# Reshaping a nanobody against an Elizabethkingia NIPSNAP protein

The starting design is a 122-residue nanobody that sits mainly against helices of its target, a NIPSNAP family protein from Elizabethkingia.

Target sequence: MVTEIIIYKLKENTEDIYWDAFIKKSLPAMKEWGINILNFGFSIENPLIFHLIRSFKSLEDRKRTLEEFYSSDEWRMGARTDIIESIESSKTTVFED

Starting nanobody: QVQLVETGGGLVQAGGSLRLSCAASGNIDSDAELGWYRQAPGKQRELVAAIDGKRKASYADSVQGRFTISRDNAKNAVYLQMNSLTPEDTAVYFCNAFLFDVFTLRILGEYWGQGTQVTVSS

Folding the sequences together gives this model.
Amino acid sequence: MVTEIIIYKLKENTEDIYWDAFIKKSLPAMKEWGINILNFGFSIENPLIFHLIRSFKSLEDRKRTLEEFYSSDEWRMGARTDIIESIESSKTTVFED
Amino acid sequence: QVQLVETGGGLVQAGGSLRLSCAASGNIDSDAELGWYRQAPGKQRELVAAIDGKRKASYADSVQGRFTISRDNAKNAVYLQMNSLTPEDTAVYFCNAFLFDVFTLRILGEYWGQGTQVTVSS
């Protein structure tokens, strides 16, 4: 099992657009694809900082699953534009449980 | 600096067809995703069709079965065949190329065309 932690910094004034796309589209789509989501949310101290924590069976499972999900029609035609246009930068770490 | 140039727009009657072309002035990474977006007056730009480096195509529900995207890597070109057009397809159509990291969702490179007008009369 591996755990992935992502920290997104959002562009100014995009937090509502991002949240709407995430909660209404990205989150349901990830659940439909069987992606195990452990936690997500905005920083209390900075509303432009968003975290997403997911788990996968292995590094290989993570690579395959994310490549398949992010190339899917459900994501490409759903939340993708609003999500990626809202992100200013990201940091990702993956560690073994 | 790479430039994307759209051609093939114009005026067409409902039920008609158009073929849009987009050519790059330089090399585009073969792993880049190529796509067509459209924007009608007073509306947000929306993704219409996309095709990735493995030639997997994705379509908006509103155009599924009517539009076909294809790419020619040798010519650095992407195409949109639009059939059974309706007045609701009237918009400026933009060619786009971008490459992003699926693990971080960071855009590694992005190019936009200037757009071509498509007008469908009833």

The binder's CDR1 and CDR2 loops form salt bridges and hydrogen bonds around target Asp73, Arg76 and Arg80. CDR3 lays hydrophobic side chains against target Leu66, Tyr70 and Trp75, and reaches a strand at Ser90. Numbering is sequential along each chain, without an antibody scheme, and all changes are to the binder.

Every structure and outcome here is a model's prediction, plausible but untested by experiment.

## 1. A50F/S58T

Ala50 grazes target Arg80, while Ser58 hydrogen-bonds to target Asp73 and Arg76. What happens when both grow?

Prediction: The modelled interface deteriorates sharply. Phe50 packs against Arg76, and Thr58 keeps only the hydrogen bond to Asp73. Either larger side chain may crowd this polar patch.

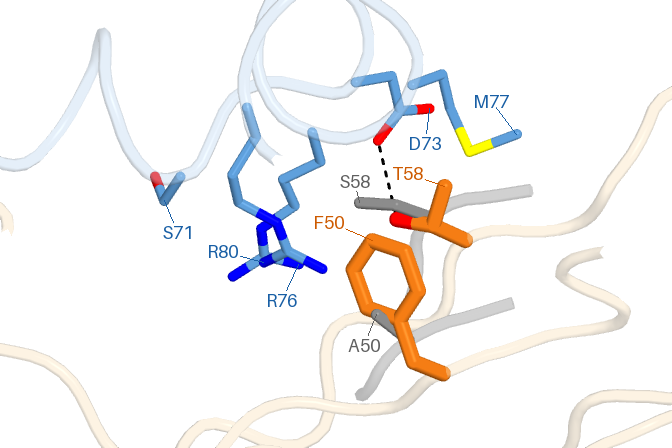
A50F/S58T near target Asp73, Arg76 and Arg80, with old side chains gray, new ones orange and target residues blue. The close-ups each come from a single predicted structure, whose polar contacts are dashed; the text goes by what most predictions agree on, which may be fewer bonds.

## 2. S58F

Besides its hydrogen bonds, Ser58 rests against target Arg76 and Met77. How does an aromatic ring fare here?

Prediction: This variant is expected to be a much weaker binder. Phe58 packs on Asp73 and Arg76 but has no hydroxyl to bond with them. Binder Asp52 and Lys56 also lose contacts, suggesting that the ring displaces CDR2.

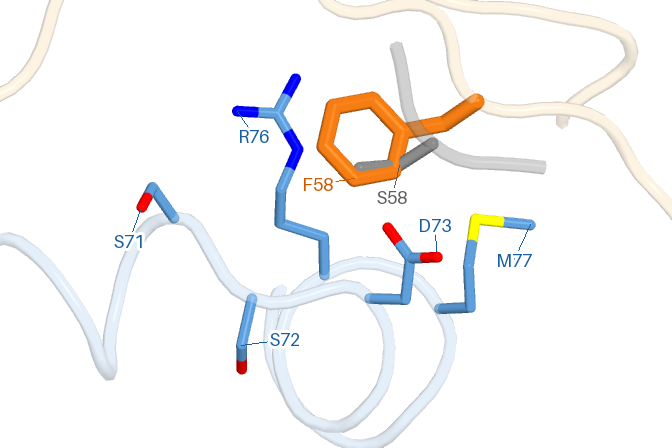
S58F beside target Asp73, Arg76 and Met77.

## 3. F98L

Phe98, in CDR3, lies against target Arg80. What does the smaller leucine do?

Prediction: The modelled interface improves greatly, and F98L is carried forward. Leu98 touches both Arg80 and Ile84, while binder Phe100 gains contact with target Tyr70. A branched aliphatic side chain probably fits this helix better than a rigid ring.

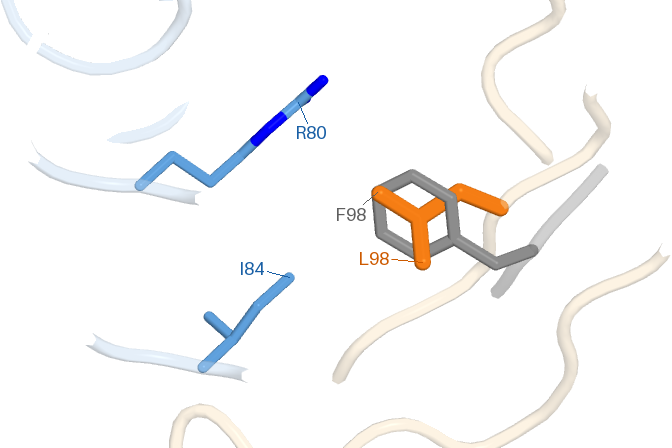
F98L with target Arg80 and Ile84.

## 4. D52N/V102I

Asp52 forms a salt bridge with target Arg76, and Val102 packs against target Glu67 and Tyr70. What comes of neutralizing one and lengthening the other?

Prediction: A weaker binder than the best design so far is expected. Ile102 adds contact with Leu66, but Asn52 only brushes Arg76, and binder Lys56 loses a salt bridge to target Asp73. The missing charge is the likelier cause.

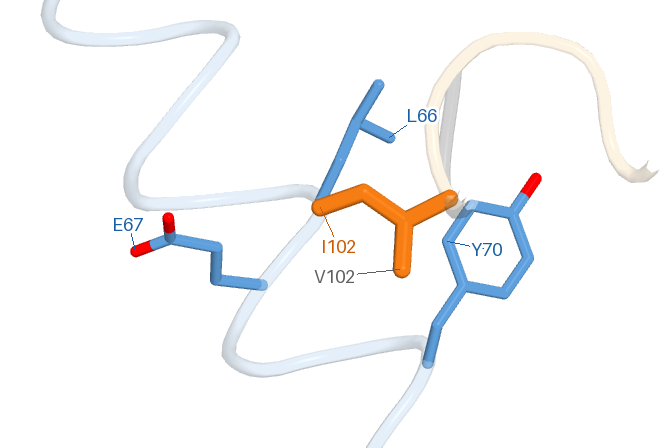
V102I beside target Leu66, Glu67 and Tyr70.

## 5. E33S/F103M

Glu33 pairs with target Arg76 and Arg80, while Phe103 covers target Arg62, Lys63 and Leu66. How do serine and methionine compare?

Prediction: The modelled interface deteriorates severely, leaving no reliable binding pose. Losing either the acid between two arginines or the ring's broad packing surface could be responsible.

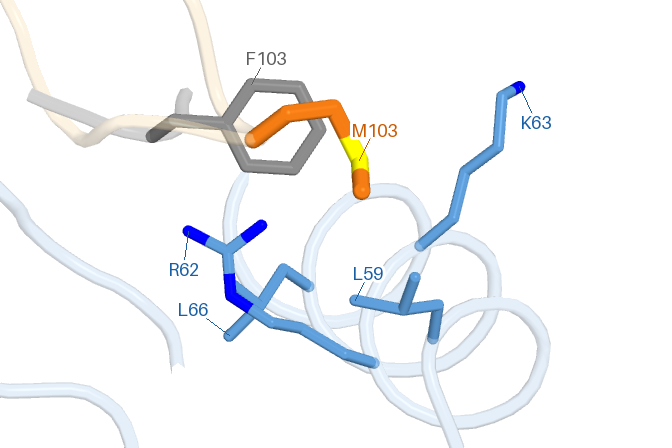
F103M near target Arg62, Lys63 and Leu66.

## 6. E33N/L105T

Glu33 bridges the two target arginines, and Leu105 nestles among target Tyr70, Trp75 and Ile87. What if both become small, neutral and polar?

Prediction: A far weaker binder is expected, and the model cannot place it with confidence. Asparagine cannot form salt bridges and threonine offers less hydrophobic surface, but their effects cannot be separated.

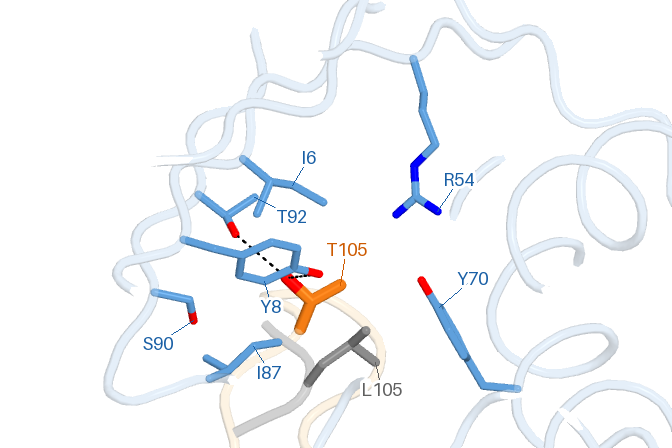
L105T near target Tyr8, Tyr70 and Ile87.

## 7. D52N/L105N

Asp52 pairs with target Arg76, and Leu105 touches the target's Tyr70, Trp75 and Ile87. What does asparagine do at both sites?

Prediction: The modelled interface deteriorates markedly. Asn52 loses the salt bridge, and Asn105 trades leucine's partners for target Tyr8. Binder Lys56 and Phe100 also lose contacts. Disturbing both loops at once may cost more than CDR2's new backbone hydrogen bonds to Arg76 repay.

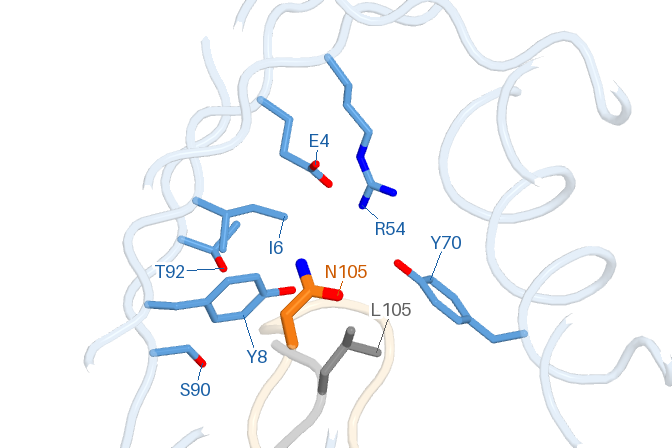
L105N with target Tyr8, Tyr70, Ser90 and Thr92.

## 8. L105W/I107E

Leu105 sits by target Tyr70 and Trp75, and Ile107 rests on target Ile84. What follows from a large ring and an acid?

Prediction: This pair is expected to make a much weaker binder, with no dependable pose. Tryptophan may be too bulky, or glutamate may be ill suited beside hydrophobic Ile84 and acidic Glu85.

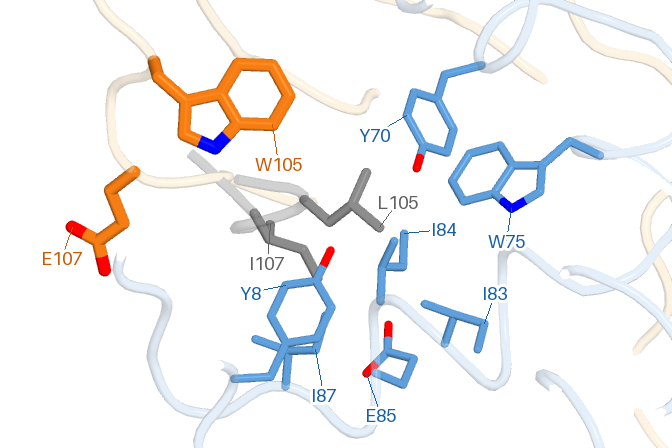
L105W/I107E laid onto the earlier design's pose, near target Tyr70, Trp75, Ile84 and Glu85.

## 9. E33L/T104M

Glu33 engages target Arg76 and Arg80, while Thr104's backbone hydrogen-bonds to target Ser90. How do two hydrophobic replacements fare?

Prediction: The modelled interface deteriorates badly, and no convincing pose emerges. Every Glu33 replacement has ended this way, which points to its charge, although each came with a second change.

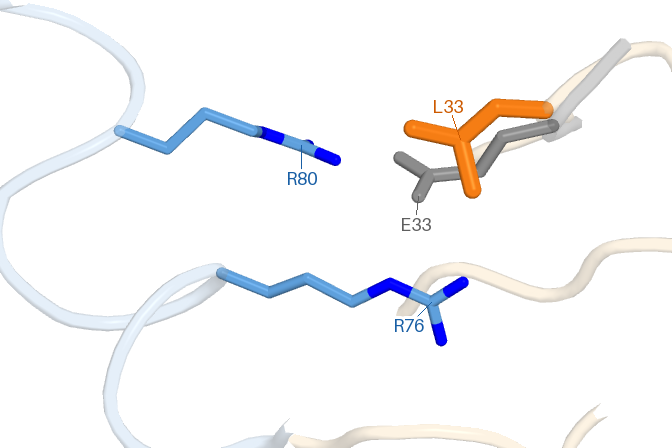
E33L laid onto the earlier design's pose, beside target Arg76 and Arg80.

## 10. F100Y/L105I

Phe100 packs against target Tyr70 and Arg80, and Leu105 against target Tyr70, Trp75 and Ile87. What do two conservative changes bring?

Prediction: The result is expected to be a much weaker binder. Tyr100 hydrogen-bonds to the Tyr70 backbone, and Ile105 adds Tyr8 to leucine's partners. However, binder Thr104 loses its bond to Ser90 and CDR2 loses contacts, so the local gains may come with a poorer overall fit.

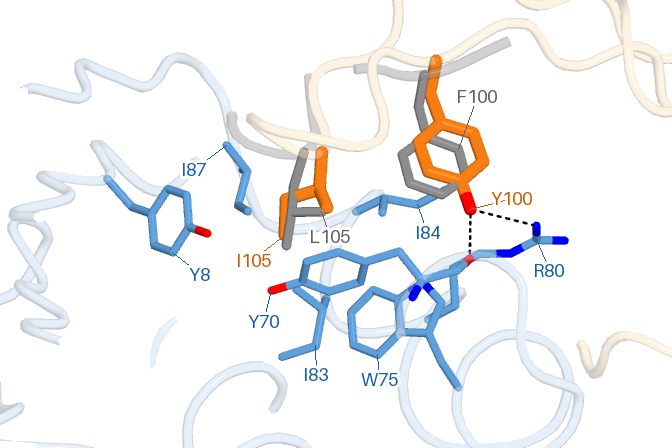
F100Y/L105I among target Tyr8, Tyr70, Trp75, Arg80 and Ile87.

## 11. S58A/L105Q

Ser58 hydrogen-bonds to target Asp73 and Arg76, while Leu105 contacts target Tyr70, Trp75 and Ile87. What if the first loses its hydroxyl and the second gains an amide?

Prediction: The modelled interface deteriorates. Ala58 only packs, against Asp73 and Met77. Gln105 hydrogen-bonds to Trp75 but leaves Ile87. Binder Arg45 gains a salt bridge to target Glu85, apparently too little to offset the losses.

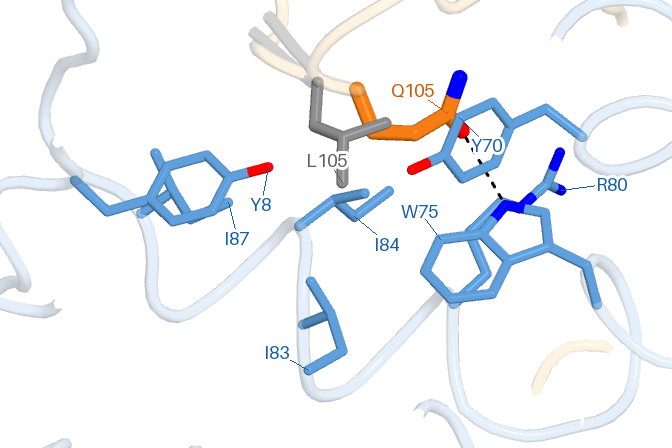
L105Q near target Tyr70, Trp75 and Ile87.

## 12. L99R/V102I

Leu99 has no lasting contact with the target, and Val102 touches target Glu67 and Tyr70. What do arginine and isoleucine offer?

Prediction: This variant is expected to be a stronger binder, and both changes join F98L. Ile102 extends to Leu66, plausibly filling more space along the helix. Arg99 finds no steady partner, so contacts cannot explain any contribution it makes.

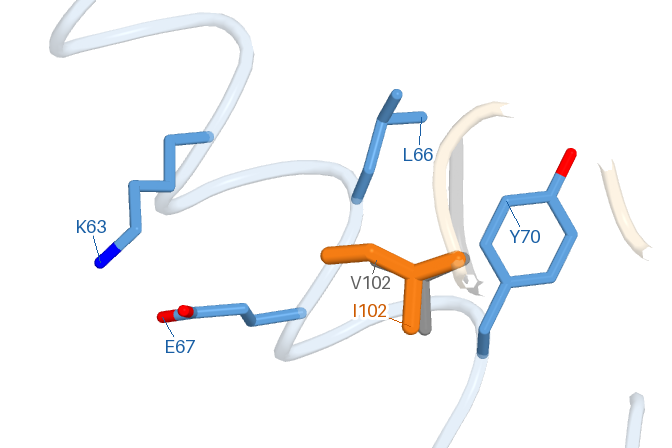
V102I with target Lys63, Leu66, Glu67 and Tyr70.

## 13. D52M/I107P

Asp52 holds target Arg76 through a salt bridge, and Ile107 packs on target Ile84. How do methionine and proline behave here?

Prediction: The modelled interface deteriorates steeply. Met52 scarcely reaches Arg76, Pro107 shifts to Ile87 and Glu88, and binder Phe100 leaves target Tyr70 and Arg80. The lost charge, a CDR3 constrained by proline, or both may outweigh new hydrogen bonds from binder Tyr37.

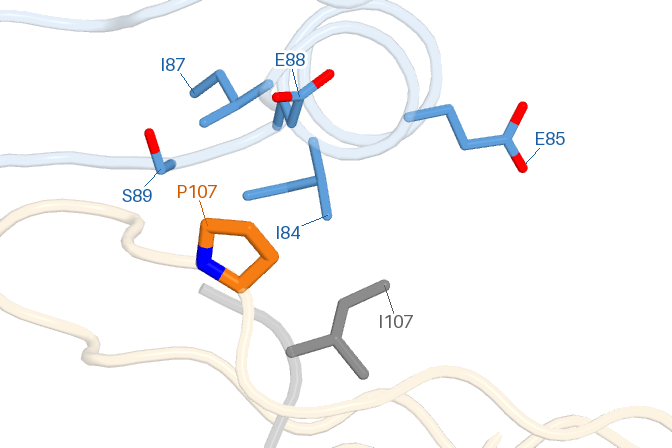
I107P near target Ile84, Ile87 and Glu88.

## 14. F100G/I102Y

Phe100 now touches target Tyr70, Trp75, Arg80 and Ile84, while Ile102 meets target Leu66, Glu67 and Tyr70. What happens when one loses a ring and the other gains one?

Prediction: A far weaker binder is expected. Gly100 makes no lasting contact, and Tyr102 merely grazes Tyr70. The loop probably gives up too much hydrophobic packing.

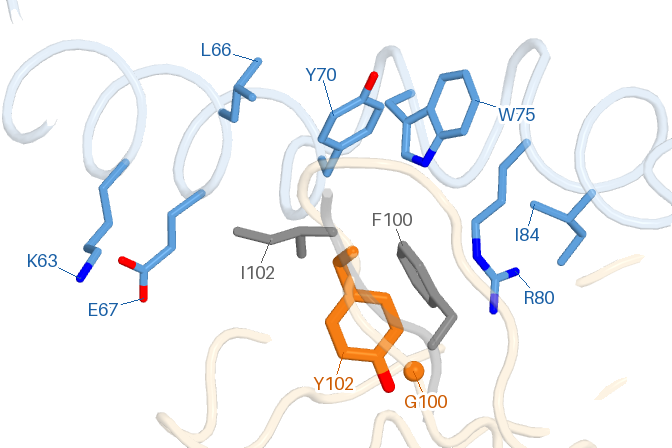
F100G/I102Y with target Leu66, Tyr70, Trp75, Arg80 and Ile84.

## 15. D52N

Asp52 both packs against and pairs with target Arg76. What does removing its charge do on its own?

Prediction: The modelled interface deteriorates. Asn52 hardly touches Arg76, and the salt bridge from binder Lys56 to target Asp73 disappears. Since asparagine is about the same size as aspartate, charge is probably what matters.

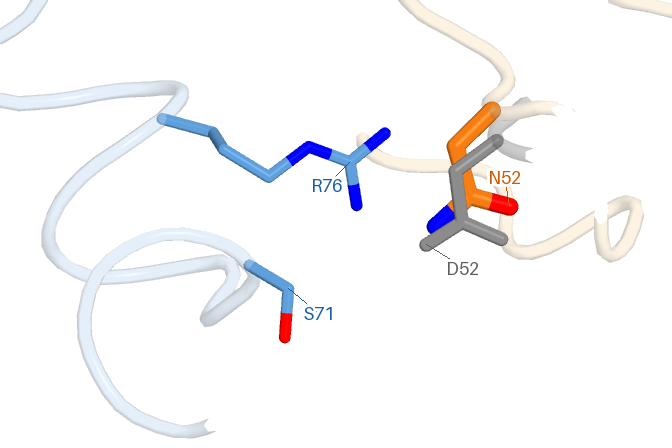
D52N beside target Ser71 and Arg76.

## 16. L98Y

In the best design so far, Leu98 only lightly touches target Arg80. How does tyrosine, with its longer reach, compare?

Prediction: The variant is expected to be a much weaker binder. Tyr98 packs on Ile84 and hydrogen-bonds to Glu85, while binder Ser58 loses its bond to target Arg76. Leucine has now outperformed two aromatic residues, suggesting that a ring fits poorly here.

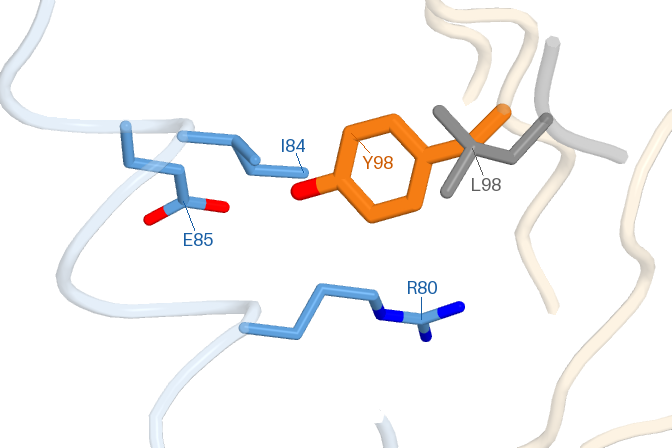
L98Y with target Arg80, Ile84 and Glu85.

## 17. T104Y

Thr104 meets target Ser90 through its backbone. What does a larger side chain do?

Prediction: The modelled interface deteriorates substantially. Tyr104 keeps that bond and adds packing on Thr92, but binder Asp52 loses target Arg76 and Phe100 loses target Tyr70. Accommodating the ring may shift the whole nanobody.

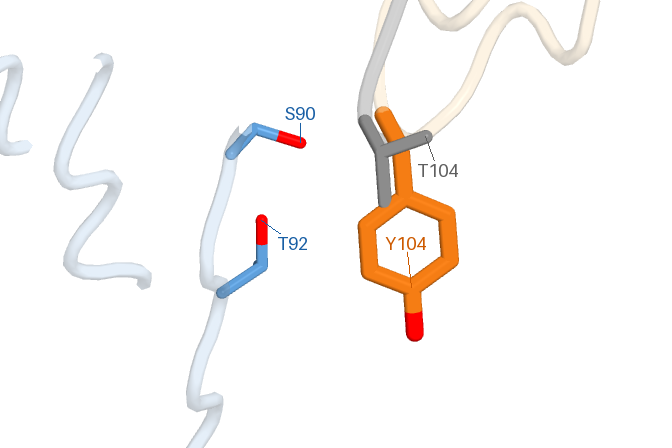
T104Y beside target Ser90 and Thr92.

## 18. L105N/E110H

Leu105 packs against target Tyr70, Trp75 and Ile87, while Glu110 lies near the like-charged target Glu85. What do asparagine and histidine make of these sites?

Prediction: A stronger binder is expected, and both changes are kept. Asn105 moves to the target's strands, packing on Ile6 and Tyr8 and hydrogen-bonding to Thr92 and, through backbone, Ser90. His110 replaces a likely repulsion with a hydrogen bond to Glu85. Either could drive the gain. L105N fared poorly alongside D52N, so its value may depend on the surrounding changes.

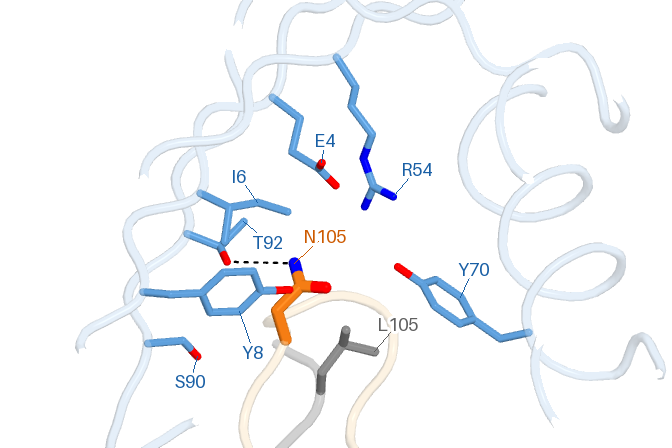
L105N with target Ile6, Tyr8, Ser90 and Thr92.

## What the predictions favor

The best design overall carries F98L/L99R/V102I/L105N/E110H. It has a confidently modelled interface and is expected to be a much stronger binder than the starting nanobody.

Final nanobody: QVQLVETGGGLVQAGGSLRLSCAASGNIDSDAELGWYRQAPGKQRELVAAIDGKRKASYADSVQGRFTISRDNAKNAVYLQMNSLTPEDTAVYFCNALRFDIFTNRILGHYWGQGTQVTVSS

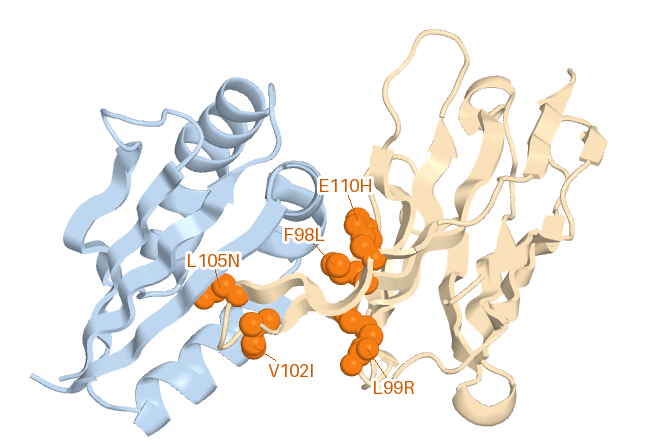
The final complex, with the target pale blue, the binder pale orange and side chains that differ from the start as orange spheres.

The predictions favor acids facing target Arg76 and Arg80, supplied by binder Glu33 and Asp52. The evidence is cleanest for Asp52, which was changed alone. Nearby, the small, polar Ser58 suits target Asp73.

Along the target's helices, they favor hydrophobic CDR3 side chains of the right shape: Leu98, Phe100 and Ile107 around target Ile84, and Ile102 and Phe103 around target Leu66. At the target's strands, binder Thr104 and Asn105 supply hydrogen bonds. Neutral His110 opposite target Glu85 also appears suitable, though it and Asn105 succeeded only as a pair.

The changes to avoid are those that remove the acids at binder positions 33 and 52, place aromatic rings at 58, 98 or 104, or strip CDR3 of its hydrophobic packing. A new local contact often fails to make up for contacts lost elsewhere in the modelled interface.